# Reading a Nanobody Interface on Serine Acetyltransferase

## The isoleucine at the center

One isoleucine, on a strand of the target, gathers more of this binder around it than any other residue of the site. Around it lie loops rich in polar groups, with several arginines and an aspartate. A binder here must satisfy both characters at once.

The target is serine acetyltransferase, the enzyme that begins the synthesis of cysteine from serine. The binder is a nanobody. Everything said below about structures and binding comes from computation, not from measurement. Residue numbers count along each chain as shown, not by an antibody numbering scheme.

Target sequence: MDIPTSTRIDGNPIVHHPVGLVISDNAHIENNVQLRQNTTIGVRRSGGPAPRLREGADIGANVVILGGVTVGERATIGAGSVVLIDIPPGAIAVGNPARIVRKDQ

Starting nanobody sequence: DVQLQESGGGLVQAGGSLRLSCAASGSVFDFQMMGWWRQAPGKEREFVARIFSSGTIYLADSVKGRFTISIDSAENTLALQMNRLKPEDTAVYYCFALDVGEYWGQGTQVTVSS

Computed backbone of the complex, before any changes:
């Protein structure tokens, strides 16, 4: 199954298992962002703002990132998380809804 | 259920080296990210090093050039090679792993004498 992507991409995201990856047109994926299978990066509602994933963010499998949130540089999103808040650079977030479990560099 | 177990801590003179290891029980050693945090007495737990399943590595500025993080897939262990140790490196070192949840080891004491 092909990856449905029509997104602004500043460089080459690194896609590990491209099954079930859905990214909104309006999302902005910076360089070296790691993406995995069964992940949705999109708007909360039609016409709403879309996420921005900063350089080097590492996104686990089965992640949902919705709305005008920013996932900071080199932040880590644990597998199965639902991200509805901004994630600071270097932070680690997990859960549904996602919470910040570590703030680092 | 996953449990992490550190080993390799101990007492060492300044300028010396130690190698910490971390093993996981009850699971395949296939986490999204693993790493090391440390906690000195009276301080907050702080980041030391992490390695992603992609092989990407980040190190805290205070340990760059001195510490090396690696995964031995054959042994299912995470390692931290610590060289040119300083008294300021004295802390309990915790192994950390992340996938759906966060997992912490019990910690291993590293003491660097001057």
């Amino acid at each position: 199954m092909d990856i449905p992507t029509s997104t602004r991409i500043d460089g080459n995201p690194i896609v590990h298992h491209p099954v079930g990856l859905v990214i909104s047109d309006n999302a902005h994926i910076e360089n070296n962002v790691q993406l995995r299978q069964n992940t949705t990066i999109g708007v909360r509602r039609s016409g709403g703002p879309a996420p921005r994933l900063r350089e080097g963010a590492d996104i686990g499998a089965n992640v949902v990132i919705l709305g005008g949130v920013t996932v900071g540089e080199r932040a880590t999103i644990g597998a199965g998380s639902v991200v509805l808040i901004d994630i600071p650079p270097g932070a680690i977030a997990v859960g549904n809804p996602a919470r910040i479990v570590r703030k680092d560099q | 259920d996953v449990q992490l177990q550190e080993s390799g801590g101990g007492l060492v003179q300044a300028g010396g080296s130690l190698r910490l290891s971390c093993a996981a029980s009850g699971s395949v050693f296939d986490f999204q990210m693993m790493g090391w945090w440390r906690q000195a007495p009276g301080k907050e737990r702080e980041f030391v090093a992490r390695i992603f399943s992609s092989g990407t590595i980040y190190l805290a500025d205070s340990v760059k050039g001195r510490f090396t993080i690696s995964i031995d897939s054959a042994e299912n262990t995470l390692a931290l090679q610590m060289n040119r140790l300083k008294p300021e490196d004295t802390a309990v070192y915790y192994c950390f792993a992340l996938d759906v949840g966060e997992y912490w080891g019990q910690g291993t004491q590293v003491t660097v004498s001057s």

The central residue is Ile92 of the target. In the starting design, the binder's Met33, Trp37, Phe96 and Leu98 all rest against it. Gln32, in CDR1, reaches the loops around the target's Asp58, while CDR2 lies over Arg36, Arg74 and Thr76.

## Arg50 and Leu98

With glutamate in place of Arg50, the binder is predicted to underperform the best design so far by a wide margin, so Arg50 stays. This CDR2 arginine hydrogen-bonds to the backbone of the target's Gly90. For Glu50 the model finds no placement it trusts. The substitution reverses the side chain's charge, but the contacts do not show why the cost is so large.

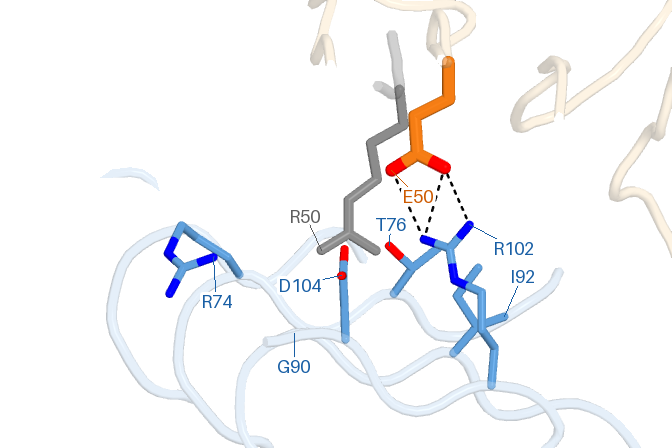
Close-up of glutamate in place of Arg50, with the old side chain in gray, the new one in orange and target residues, including Arg74, Gly90, Ile92 and Arg102, in blue. In every panel, a dashed line is a polar contact in that particular model; some don't hold up in repeat predictions, and the text doesn't count them.

Methionine in place of Leu98 is predicted to be strongly unfavorable for binding, and the leucine is retained. Leu98, in CDR3, nestles among the target's Thr76, Gly78, Ile92 and Val94. Methionine is also hydrophobic and of similar size, yet its variant yields no reliable pose. The contacts leave this result unexplained.

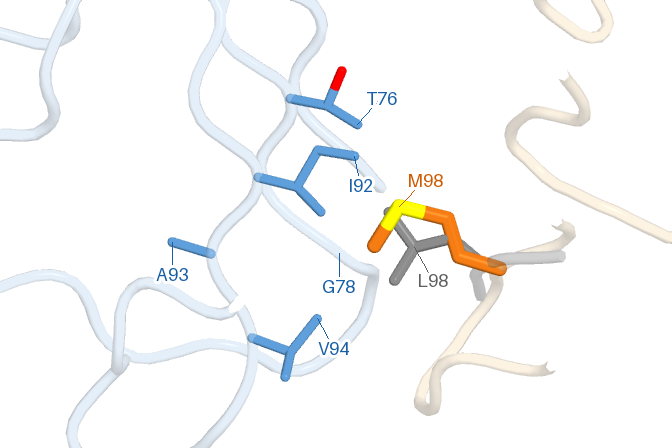
Close-up of methionine in place of Leu98, near the target's Thr76, Gly78, Ile92 and Val94.

## Gln32 and the Asp58 loop

The next binder carries leucine in place of Gln32, and it is predicted to fall far behind the best design so far in binding the target. Gln32 remains. Its side chain hydrogen-bonds to Asp58 and to the backbone of Ile77 and Ala79. Leucine has a hydrocarbon side chain that can make no such bonds, which probably contributes to the loss, although the variant's own pose is too uncertain to inspect.

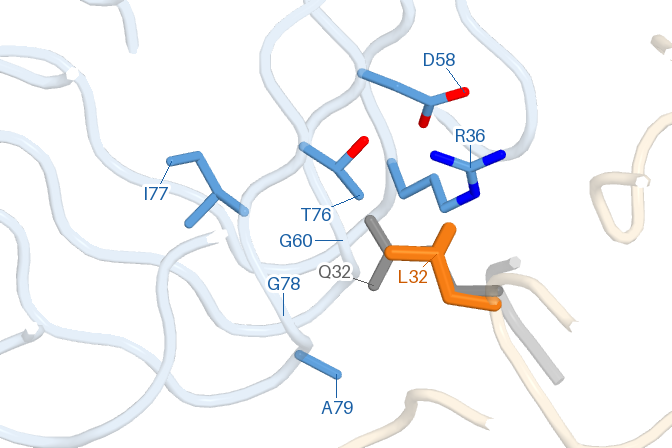
Close-up of leucine in place of Gln32, with the target's Asp58, Ile77 and Ala79 among the residues drawn.

Another variant combines leucine in place of Gln32, glutamate in place of Tyr58 and serine in place of Val100. Its affinity for the target is estimated to be far lower than that of the best design so far, which is left unchanged. Tyr58 packs against the target's Arg74, and Val100 against Ala79. No new contact can be assigned with confidence. Since Leu32 is predicted to be costly by itself, this combination says little about the other two substitutions.

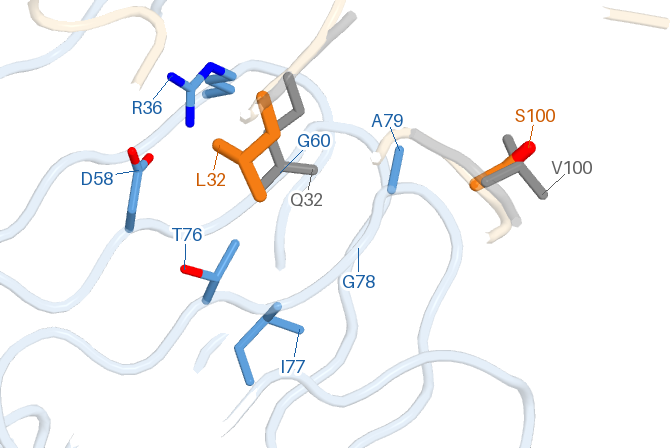
Close-up of leucine in place of Gln32 and serine in place of Val100, with the target's Asp58, Ile77 and Ala79 among the residues drawn.

## Position 50 in CDR2

Serine in place of Arg50 is predicted to make the binder bind the target better, and it is carried forward. The arginine's bond to the backbone of Gly90 disappears, and Ser50 hydrogen-bonds to the target's Gln105 instead. Phe52 and Tyr58 also come to rest on Gln105. Arg45 no longer sits close to the like-charged Arg102, while Leu98 gives up Val94 and Val100 loses its packing on Ala79. A small polar side chain seems to suit this spot, perhaps because it lets the neighboring aromatics settle against Gln105.

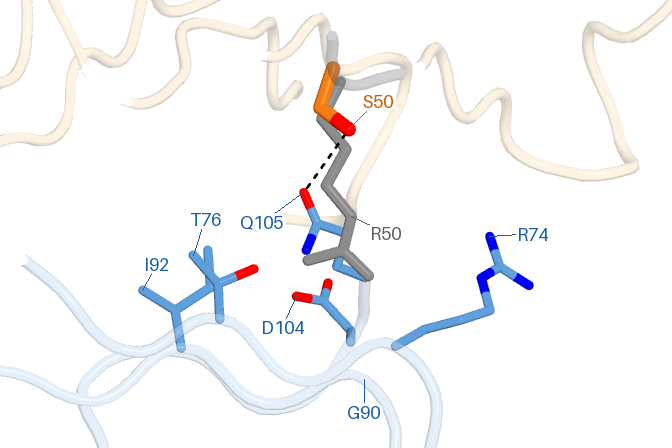
Close-up of serine in place of Arg50, with the target's Gly90, Ile92, Asp104 and Gln105 among the residues drawn.

## Along the CDR3 loop

Phenylalanine in place of Asp99, set against the best design so far: the predicted binding advantage goes to the best design, and it is large. Asp99 is kept. In CDR3, it pairs backbone to backbone with the target's Ala79. A change of side chain need not remove that bond, but here the model cannot place Phe99 reliably. The contacts do not account for the drop.

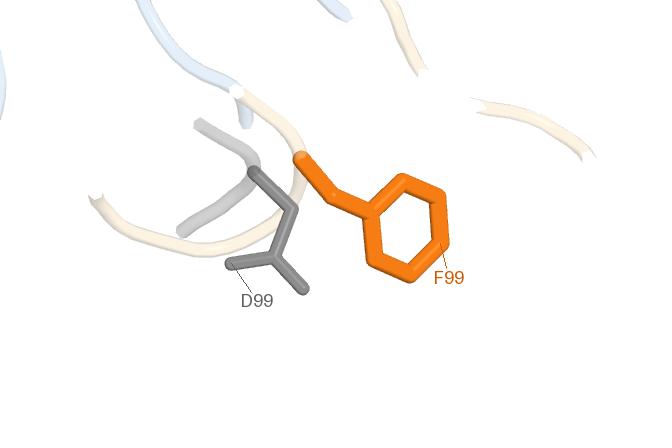
Close-up of phenylalanine in place of Asp99, with no target residue close enough to be drawn.

With leucine in place of Phe96, the binder is predicted to underperform the best design so far by a large margin, and Phe96 stays. The phenylalanine packs on Ile92. Leucine is still hydrophobic but lacks the aromatic ring, so the loss of that broad, flat surface is a likely reason. The variant's contacts themselves remain unresolved.

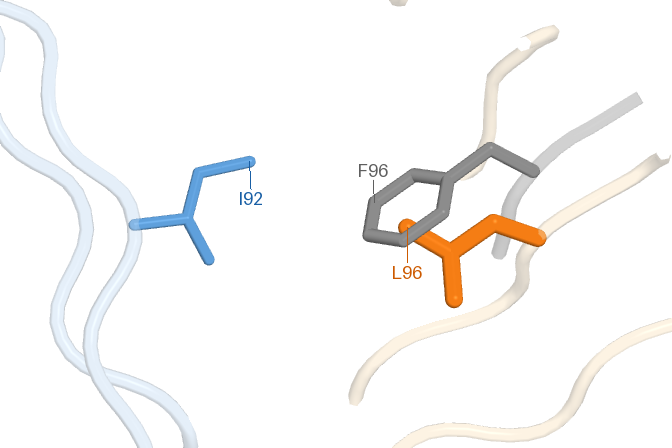
Close-up of leucine in place of Phe96, beside the target's Ile92.

Leucine in place of Met33, histidine in place of Ser53 and valine in place of Leu98 are together predicted to be highly unfavorable for binding. None is adopted. Met33 and Leu98 both touch Ile92, with Leu98 also on Gly78, and Ser53 hydrogen-bonds to the target's Arg36. All three replacements lack a dependable pose. Valine is shorter than leucine and may fill the space less well, but the combination cannot show which substitution does the damage.

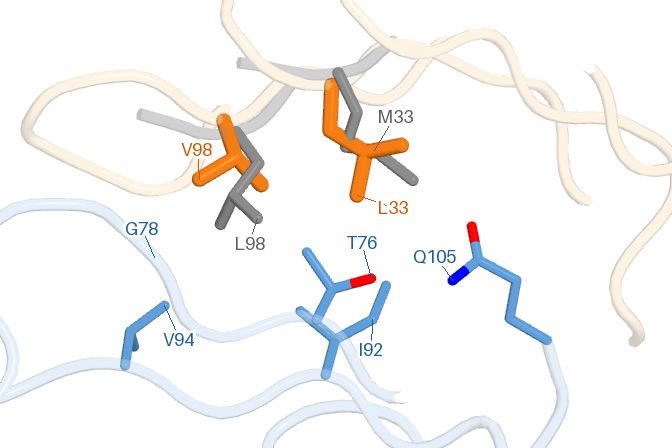
Close-up of leucine in place of Met33 and valine in place of Leu98, laid onto the earlier design's pose near the target's Thr76, Gly78, Ile92 and Val94.

The following binder has glutamine in place of Asp99, and it is predicted to bind the target far less well than the best design so far. Aspartate is retained. Its contact is again the backbone pairing with Ala79, and the model offers no trustworthy position for Gln99. Nothing in the contacts explains the size of the loss.

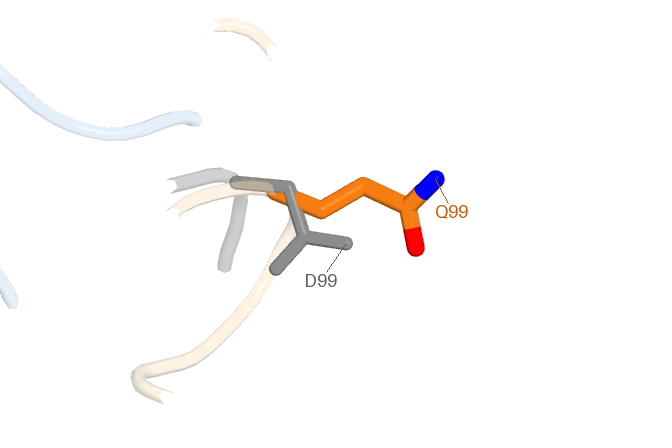
Close-up of glutamine in place of Asp99, with no target residue close enough to be drawn.

A further variant joins asparagine in place of Gln32, aspartate in place of Tyr58 and tyrosine in place of Val100. Its affinity is estimated to be far lower than that of the best design so far, which stands. Gln32 still holds Asp58 and the backbone of Ile77 and Ala79, Tyr58 covers Arg74 and Gln105, and Val100 only grazes Ala79 and Val94. Asparagine keeps the amide but is shorter, so it may not reach as well. With three simultaneous changes and no settled pose, that remains a guess.

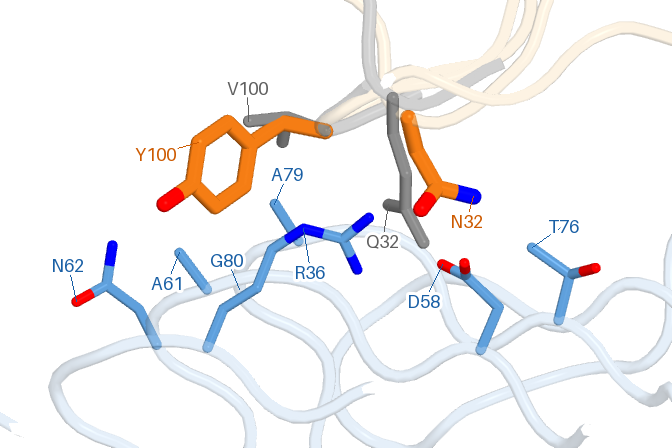
Close-up of asparagine in place of Gln32 and tyrosine in place of Val100, laid onto the earlier design's pose, with the target's Arg36, Asp58, Thr76 and Ala79 among the residues drawn.

## Position 52, over Thr76

Glycine in place of Phe52 is predicted to make the binder bind the target much worse, and it is set aside. Phe52, in CDR2, spreads over Asp58, Thr76 and Gln105. Glycine has no side chain with which to cover them, which plausibly explains the loss, even though the model does not commit to a pose.

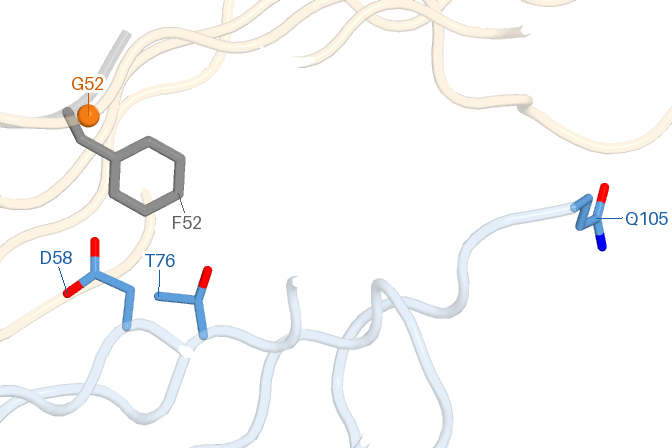
Close-up of glycine in place of Phe52, near the target's Asp58, Thr76 and Gln105.

Tyrosine in place of Phe52, set against the best design so far: the predicted binding advantage goes to the variant, and it is large. Tyr52 is carried forward. It still packs on Asp58, Thr76 and Gln105, and it adds hydrogen bonds to Thr76 and Gln105. The likely reason is that tyrosine keeps the aromatic ring and brings a polar hydroxyl to a partly polar surface.

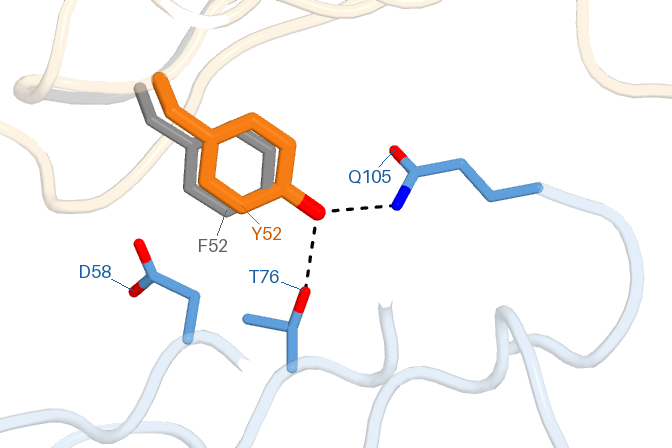
Close-up of tyrosine in place of Phe52, near the target's Asp58, Thr76 and Gln105.

## CDR1 and CDR2 around Asp58

With tyrosine in place of Gln32, the binder is predicted to underperform the best design so far by a wide margin, and the glutamine stays. Gln32 continues to bond to Asp58, here to both side chain and backbone, and to the backbone of Ile77 and Ala79. Tyrosine is polar at its tip but much bulkier, and may not fit where the amide does. No reliable contacts are available to test this.

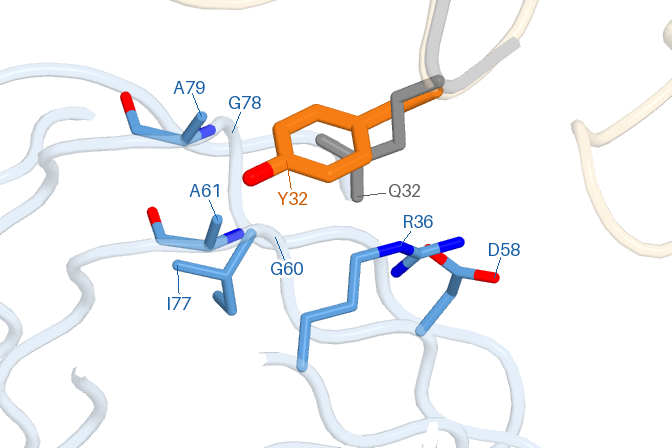
Close-up of tyrosine in place of Gln32, laid onto the earlier design's pose, with the target's Asp58, Ile77 and Ala79 among the residues drawn.

Histidine in place of Tyr52 is predicted to be strongly unfavorable for binding, so the tyrosine remains. This time the contacts can be read. His52 hydrogen-bonds to Asp58 and Gln105 but packs only on Thr76, and the bond to Thr76 is gone. Ser54 gains a hydrogen bond to the target's Gln34, evidently without making up the difference. The smaller ring's reduced packing is a probable cause.

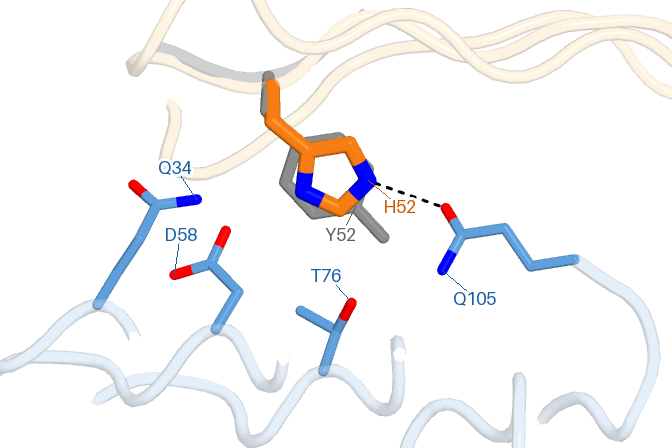
Close-up of histidine in place of Tyr52, near the target's Gln34, Asp58, Thr76 and Gln105.

## CDR3 in combination

The next binder carries glutamate in place of Ser53, phenylalanine in place of Asp99 and threonine in place of Val100, and it is predicted to match the best design so far in binding the target. The best design is left as it was. Glu53 exchanges a hydrogen bond with Arg36 for a salt bridge, as its negative charge allows. Phe99 preserves the backbone pairing with Ala79, and Thr100 packs on that same alanine. Phe99 fared badly in the earlier single substitution, but position 52 has changed since, so its tolerance here cannot be credited to Thr100 alone.

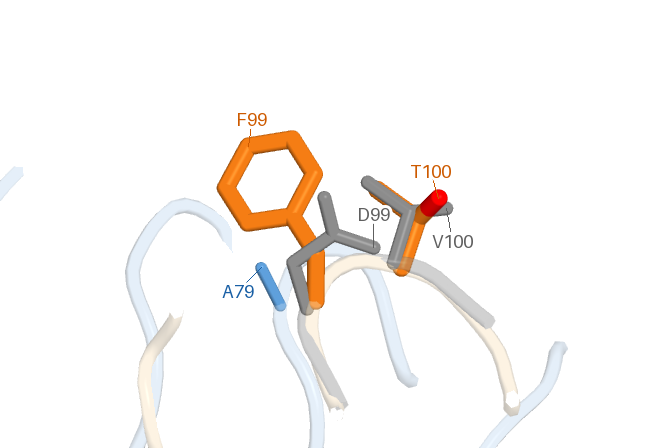
Close-up of phenylalanine in place of Asp99 and threonine in place of Val100, beside the target's Ala79.

Another variant has isoleucine in place of Gln32, lysine in place of Met33 and valine in place of Ser50. Its affinity is estimated to be far lower than that of the best design so far, and none of the three is kept. Gln32 and Ser50 hold their hydrogen bonds, Ser50's being to Gln105, while Met33 makes only light contact with Thr76, Ile92 and Gln105. Isoleucine and valine cannot replace side-chain hydrogen bonds, a likely part of the loss. The shares cannot be separated, and the pose is unsettled.

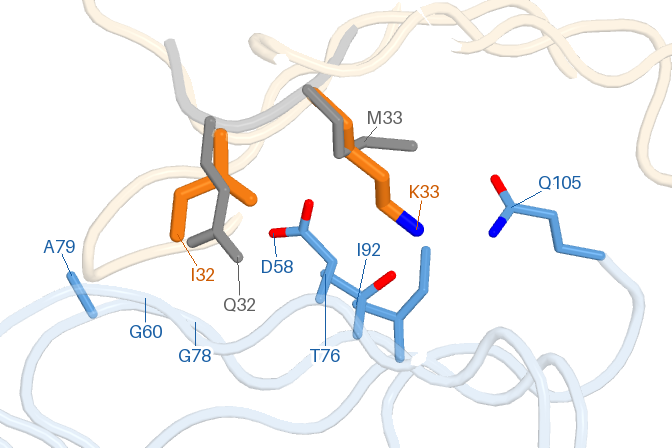
Close-up of isoleucine in place of Gln32 and lysine in place of Met33, laid onto the earlier design's pose, with the target's Asp58, Thr76, Ala79 and Ile92 among the residues drawn.

Tyrosine in place of Phe96, phenylalanine in place of Asp99 and threonine in place of Val100 are together predicted to make the binder bind the target better. All three are carried forward. Tyr96 rests on Arg102 as well as Ile92. Phe99 keeps its backbone bond to Ala79 and also packs on it, joined by Thr100. Glu102 gains a salt bridge with the target's Arg102, while Leu98 loses Gly78. The added contacts at Arg102 and Ala79 may explain the gain, but it belongs to the set, not to any one member.

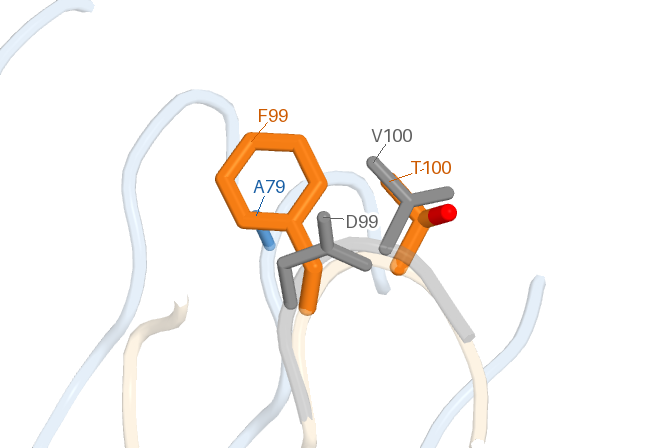
Close-up of phenylalanine in place of Asp99 and threonine in place of Val100, beside the target's Ala79.

## Position 50 beside Gln105

Threonine in place of Ser50, set against the best design so far: the predicted binding advantage goes to the best design, by a wide margin. Serine stays. Its hydrogen bond to Gln105 is lost, and Thr50 holds no lasting contact with the target. Threonine is also polar, so its extra bulk is the more likely problem.

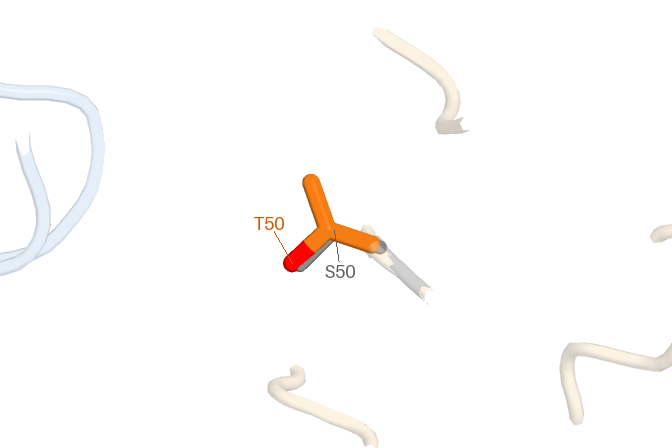
Close-up of threonine in place of Ser50, with the old binder laid onto the new pose and no target residue close enough to be drawn.

## The best design

The overall best design carries Ser50, Tyr52, Tyr96, Phe99 and Thr100, and is predicted to bind far better than the starting nanobody.

Best design sequence: DVQLQESGGGLVQAGGSLRLSCAASGSVFDFQMMGWWRQAPGKEREFVASIYSSGTIYLADSVKGRFTISIDSAENTLALQMNRLKPEDTAVYYCYALFTGEYWGQGTQVTVSS

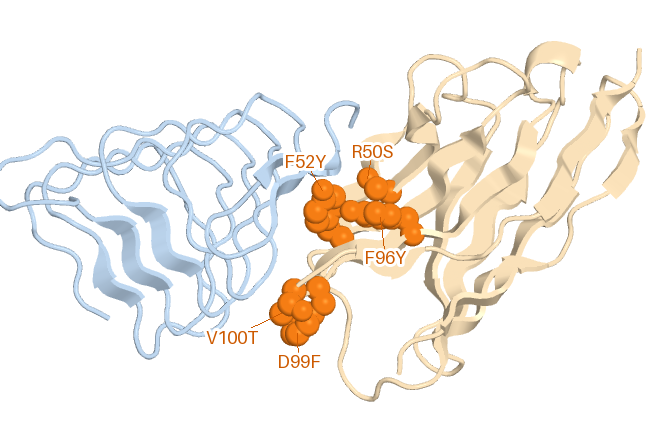
The whole complex, with the target in pale blue, the binder in pale orange and the side chains that differ from the start as orange spheres.

## What this target wants from a binder

The predictions favor a polar side chain of the right length at position 32. Glutamine bonds to Asp58 and to the backbone of Ile77 and Ala79, and no replacement tried there holds up, whether greasy, shorter or aromatic.

At position 50 they favor something small that can hydrogen-bond to Gln105. Serine does this; arginine, glutamate and threonine all rank below it, and valine fails in company. At position 52 they favor a large aromatic ring with a hydroxyl, so that Asp58, Thr76 and Gln105 are covered and bonded together. Glycine and histidine are best avoided.

Against Ile92, an aromatic residue at position 96 and leucine at position 98 are the safer choices. Tyrosine at 96 may add contact with Arg102, though it was tried only alongside other changes. Positions 99 and 100 are best considered together with their surroundings: phenylalanine with threonine is accepted in the improved CDR2 background, while phenylalanine alone was not in an earlier one. Ser53 can apparently give way to glutamate facing Arg36, with no clear gain.

For the rest, Tyr58 over Arg74 and Glu102 beside Arg102 appear worth keeping, but the first was replaced only in combinations and the second never, so their individual worth remains open.